User: The target is a DUF4806 domain-containing protein from Aphididae.

Target sequence: MELGQRMENLETQNLSNMQTAANNNENTYHSQDISGLPLNTISDLNEFNQKLSEDETFCNNLINQLTYIGGKHFKAMIKRIMAKLFTDELLKLFSYSGKKGKTKFSDQMICPIIFDAVKKQSKFKNVTQNEMEEVVKYVLAQAPFNIKRLQLK

Starting nanobody: EVQLVESGGGLVQPGGSLRLSCAASGFTKVSYFSSWVRQAPGKGLEWVATIRISGGIIDYVDSVKGRFTISRDNAKKSLYLQMNSLRAEDTAVYYCAKLVWSGGKGEEVYRGQGTLVTVSS

Expert: Every structure and outcome here is a computational prediction, not a laboratory measurement.

User: With the starting nanobody as the reference, what do the swaps Ile53→Leu and Gly106→Phe do?

Expert: They are predicted to weaken binding. In the reference, Ile53 in CDR2 rests on target Cys59, and the Gly106 backbone in CDR3 hydrogen-bonds to target Asp107. The mutant cannot be placed reliably, so the cause is unclear.

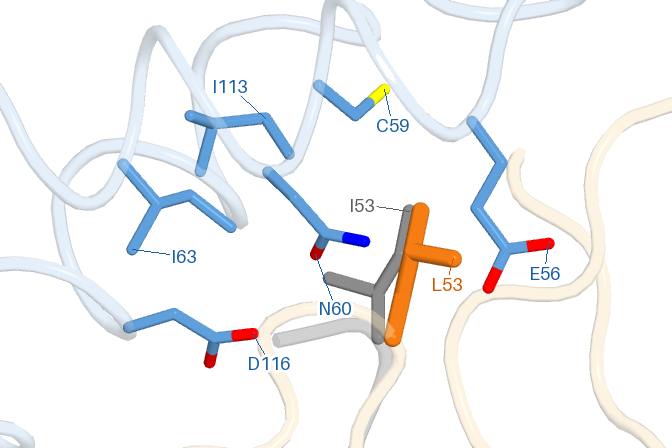
Ile53→Leu overlaid on the reference pose near target Cys59, with the old side chain gray, the new one orange and target residues blue. The close-ups each come from a single predicted structure, whose polar contacts are dashed; the text counts only contacts that most of the models share.

User: What about Trp101→Asn with Tyr110→His?

Expert: Predicted binding is greatly reduced. Trp101 in CDR3 lies against target Asn49, Ser53 and Met109 and hydrogen-bonds to the Asp107 backbone, while binder Tyr110 has no steady contact. No dependable pose emerges, but losing the broad indole ring is a plausible cause.

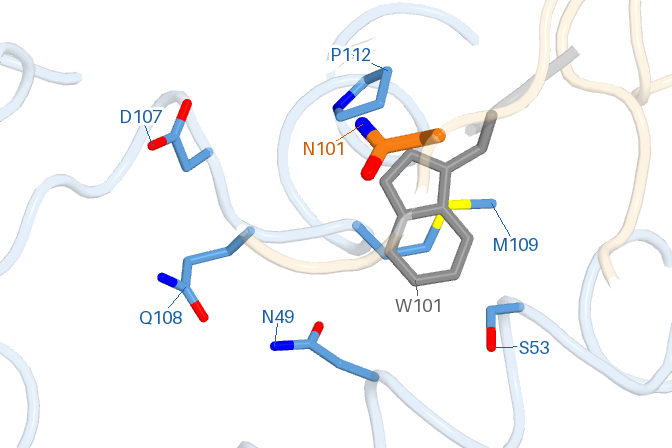
Trp101→Asn with target Asn49, Ser53 and Met109.

User: And Lys29→Ser with Thr50→Met?

Expert: This pair is predicted to be strongly deleterious. Lys29 in CDR1 only grazes target Ser53, and Thr50 in CDR2 has no lasting contact. With the mutant's placement uncertain, the contacts don't explain the drop.

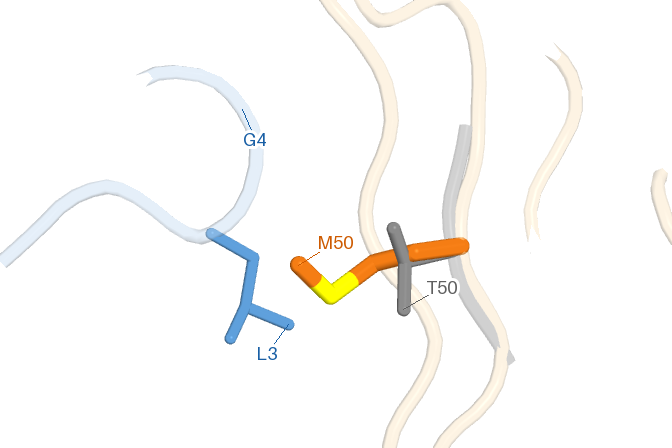
Thr50→Met overlaid on the reference pose, with target Leu3 and Gly4.

User: How does Gly26→Ser with Glu108→Gln fare?

Expert: Predicted binding is reduced. Neither original residue, in CDR1 and CDR3 respectively, steadily touches the target, and the mutant's pose is unresolved, leaving no clear explanation.

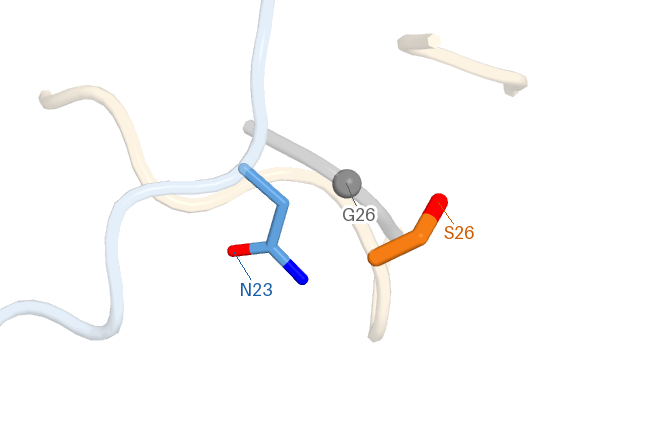
Gly26→Ser overlaid on the reference pose, with target Asn23.

User: What about Gly26→Val with Ser54→Tyr?

Expert: These swaps are predicted to weaken binding. Ser54 in CDR2 sits against target Ile63, where tyrosine may be too bulky. However, the mutant has no trustworthy pose, and valine could also restrict CDR1's backbone.

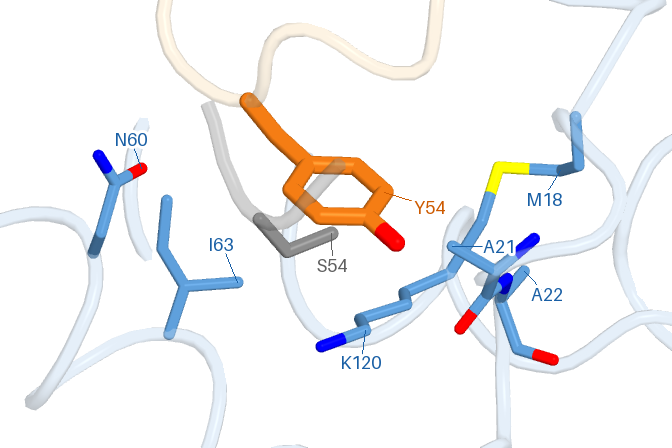
Ser54→Tyr with target Asn60, Ile63 and Lys120.

User: And Phe33→Leu with Ile53→Leu?

Expert: Predicted binding is essentially unchanged, so the reference stays. In a shifted pose, CDR1 position 33 leaves target Met7 and just brushes Glu11, while binder Leu53 reaches target Glu56 and Ile63 as well as Cys59. Loss and gain may cancel.

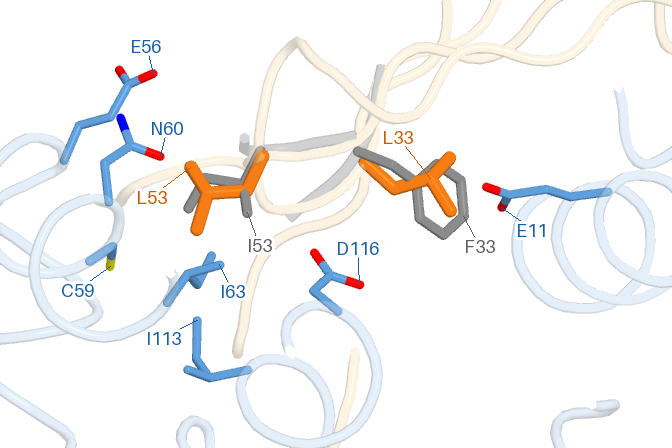
Ile53→Leu and Phe33→Leu with target Glu11, Cys59 and Ile63, the old binder overlaid on the new pose.

User: What do Thr28→Leu and Gly104→Met do?

Expert: They are predicted to be deleterious. Thr28 in CDR1 skims target Ser53, and Gly104 in CDR3 skims target Asp107. Such light contacts explain little, and the mutant's position is uncertain.

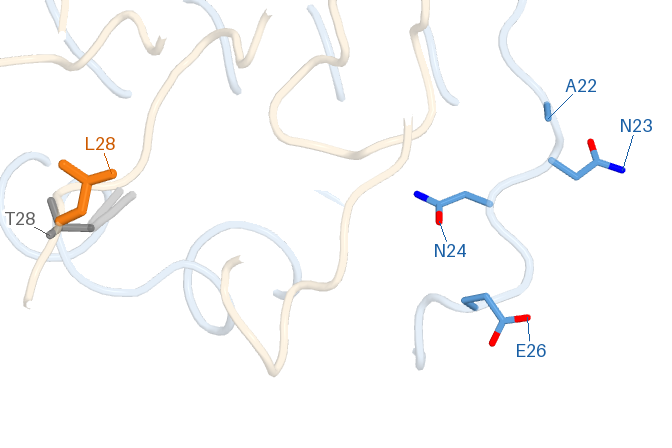
Thr28→Leu with target Ala22, Asn23 and Asn24.

User: How about Phe33→Gly with Gly104→Asp?

Expert: This mutant is predicted to be neutral and is not kept. The pose moves, neither new residue holds a contact, and binder Ile53 picks up target Glu56. The Phe33 ring's contact with target Met7 therefore seems dispensable here.

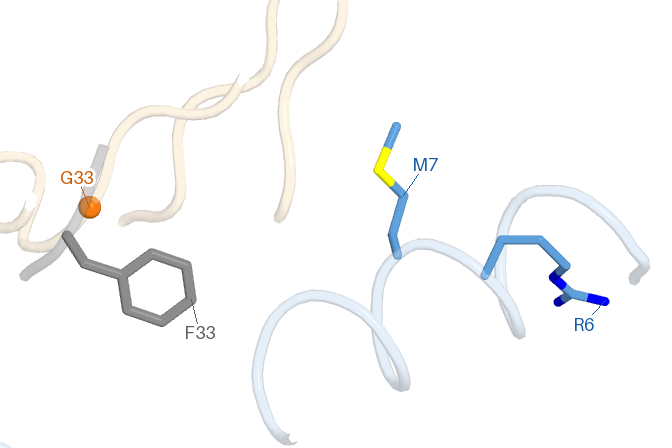
Phe33→Gly with target Arg6 and Met7.

User: And Arg52→Ser with Leu99→His?

Expert: Predicted binding is greatly improved, and this mutant becomes the reference. In CDR2, Arg52's salt bridge to target Asp116 gives way to a Ser52 hydrogen bond. The pose shifts, and Asp116 also bonds to the binder's Ile53 backbone and to Ser54's backbone and side chain. The shorter serine may let the loop close around the carboxylate.

In CDR3, His99 meets target Met7, whereas Leu99 had no steady partner, so either swap could contribute. Binder Arg72 loses its salt bridge to target Glu56.

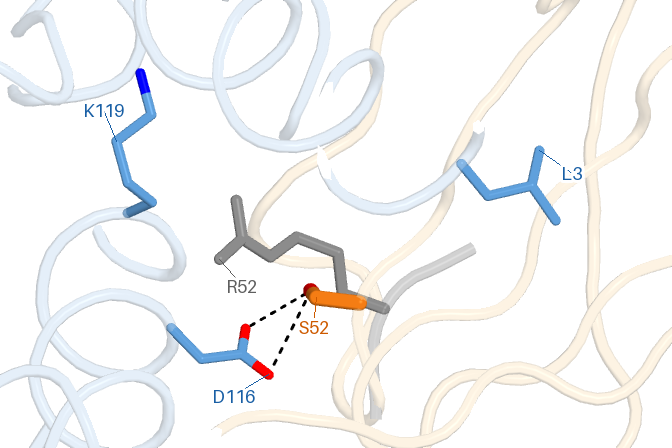
Arg52→Ser with target Asp116 and Lys119.

User: From there, what about Ser52→Gly with Ser54→Asp?

Expert: They are predicted to weaken binding sharply. Both serine hydroxyl bonds to target Asp116 vanish, as does the one from binder Ile53's backbone. In the altered pose, Asp54 forms a salt bridge with target Lys120, and binder Ile57 gains a backbone bond to Asp116. These apparently cannot compensate, and the two aspartates may also repel.

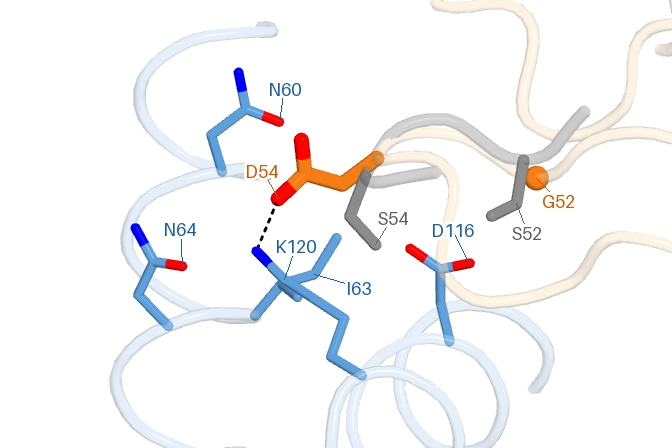
Ser54→Asp and Ser52→Gly with target Asp116 and Lys120.

User: How does Ile53→Leu with Gly104→Pro fare?

Expert: It is predicted to be beneficial, and both swaps join the reference. Leu53 keeps target Glu56 and Cys59 but loses the backbone bond to Asp116, while Pro104 lightly touches target Asp107 and Gln108. As the pose adjusts, binder Val30 gains target Cys59 and binder Tyr32 gains target Ile63 and Ile113, though binder His99 leaves Met7. Added hydrophobic packing or a stiffer CDR3 might help, but neither swap is tested alone.

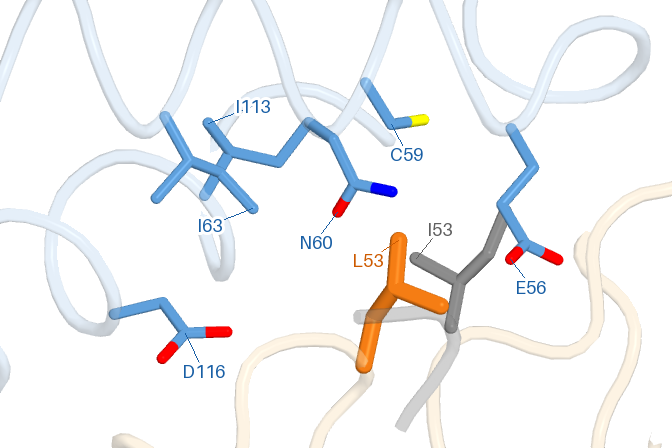
Ile53→Leu with target Glu56, Cys59 and Asp116.

User: And Gly26→Trp with Leu53→Asp?

Expert: Predicted binding is much reduced. Leu53 lies against target Glu56 and Cys59, so aspartate would replace nonpolar packing with a like charge beside the glutamate. That remains an inference, since no reliable pose forms and tryptophan at the noncontacting position 26 may also matter.

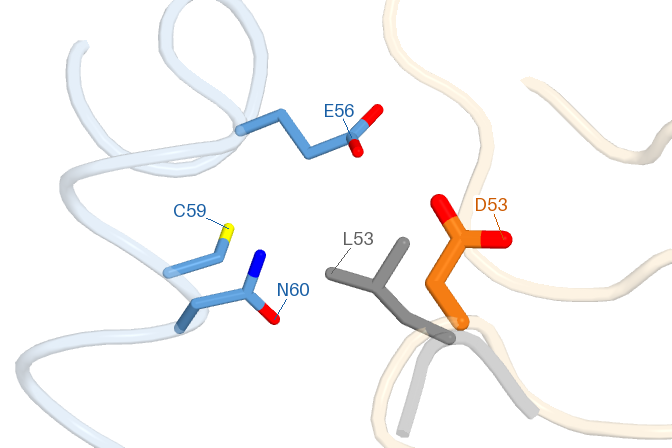
Leu53→Asp overlaid on the reference pose, with target Glu56 and Cys59.

User: What do Glu107→Asp and Val109→Phe do?

Expert: These CDR3 swaps are predicted to weaken binding. Glu107 forms a salt bridge with target Arg6 and a hydrogen bond with Asn9. Val109 nestles against target Asn9 and Leu10, its backbone bonding to Gln13. Neither replacement keeps these contacts, and the shifted framework loses contacts with target Leu10 and Met7. Aspartate may be too short, or phenylalanine too large.

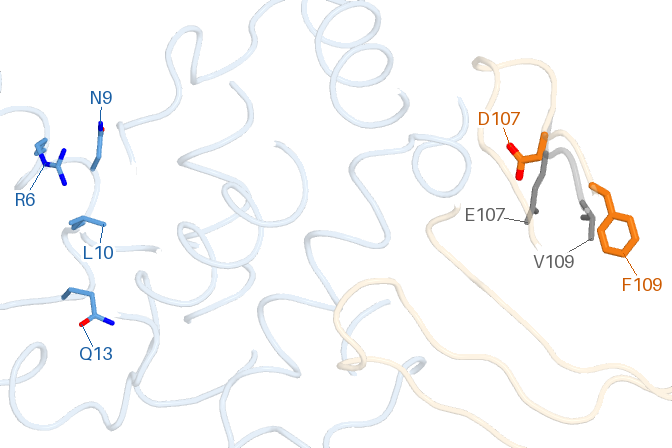
Val109→Phe and Glu107→Asp with target Arg6, Asn9 and Leu10.

User: What about Lys29→Tyr with Glu107→Trp?

Expert: Predicted binding is about the same, and the reference stands. The pose changes, with Tyr29 against target Ser53 and Glu54. Binder position 107 trades target Arg6 and Asn9 for Asp107, Met109 and Pro112, while binder Val30 and Val37 each lose a contact. The new aromatic packing may only offset those losses.

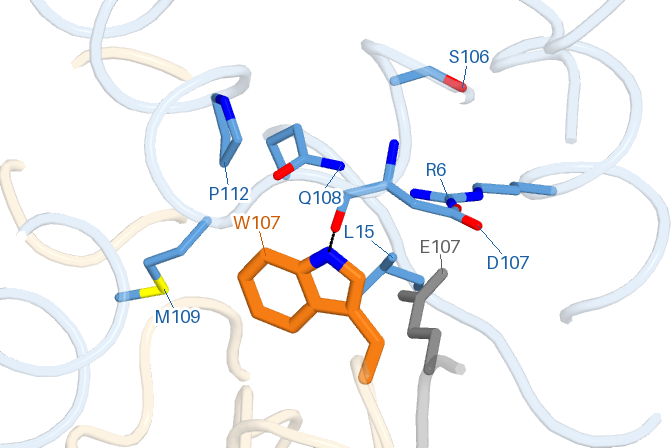
Glu107→Trp with target Arg6, Asp107, Met109 and Pro112.

User: And Gly56→Tyr with Gly106→Phe?

Expert: They are predicted to strengthen binding, and both are kept. Tyr56 in CDR2 spreads across target Ala22, Asn23, Lys119 and Lys120. Gly56's backbone bond to target Asp116 goes, but binder Ile57 supplies one in the shifted pose. Phe106 covers target Met109 and Pro112, where glycine had no steady contact. Both rings plausibly bury more surface, though their shares can't be separated. Leu53 with Phe106 is predicted to be deleterious in the starting nanobody, so context seems to matter.

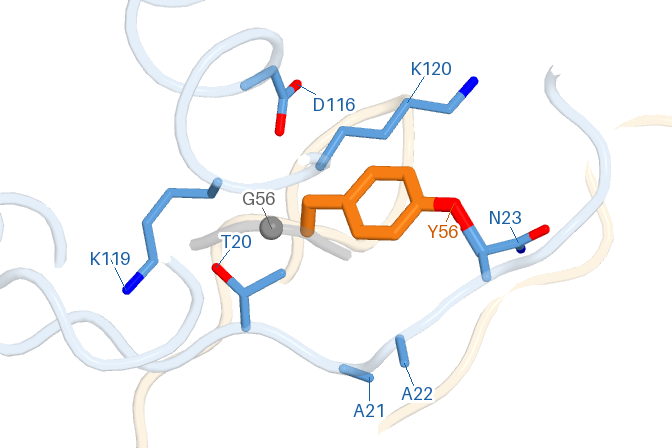
Gly56→Tyr with target Ala22, Asn23, Lys119 and Lys120.

User: Which design is best overall?

Expert: The one carrying Arg52→Ser, Ile53→Leu, Gly56→Tyr, Leu99→His, Gly104→Pro and Gly106→Phe. Its interface is confidently modelled, and predicted binding is greatly improved over the start.

Its sequence: EVQLVESGGGLVQPGGSLRLSCAASGFTKVSYFSSWVRQAPGKGLEWVATISLSGYIIDYVDSVKGRFTISRDNAKKSLYLQMNSLRAEDTAVYYCAKHVWSGPKFEEVYRGQGTLVTVSS

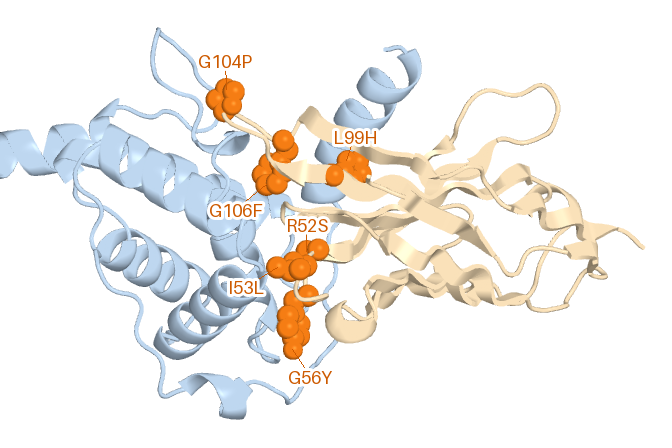
The whole complex, with the target pale blue, the binder pale orange and side chains that differ from the start as orange spheres.

User: What does this target want from a binder?

Expert: The predictions favor small hydrogen-bond donors at binder positions 52 and 54, which surround target Asp116 together with binder Tyr32 and the Ile57 backbone. They also favor an aliphatic residue at 53 against target Cys59, with binder Val30 anchored on target Ser53. Aromatic rings suit the flanking surfaces, with Trp101 and Phe106 around target Met109 and Tyr56 beside target Lys119 and Lys120.

They disfavor mutants that put an acid at binder position 53 or 54, shrink Trp101, or remove the contacts of Glu107 and Val109 without replacing them. Every mutant altering binder Gly26 also fares worse. Because all swaps come in pairs, these single-position preferences remain inferences.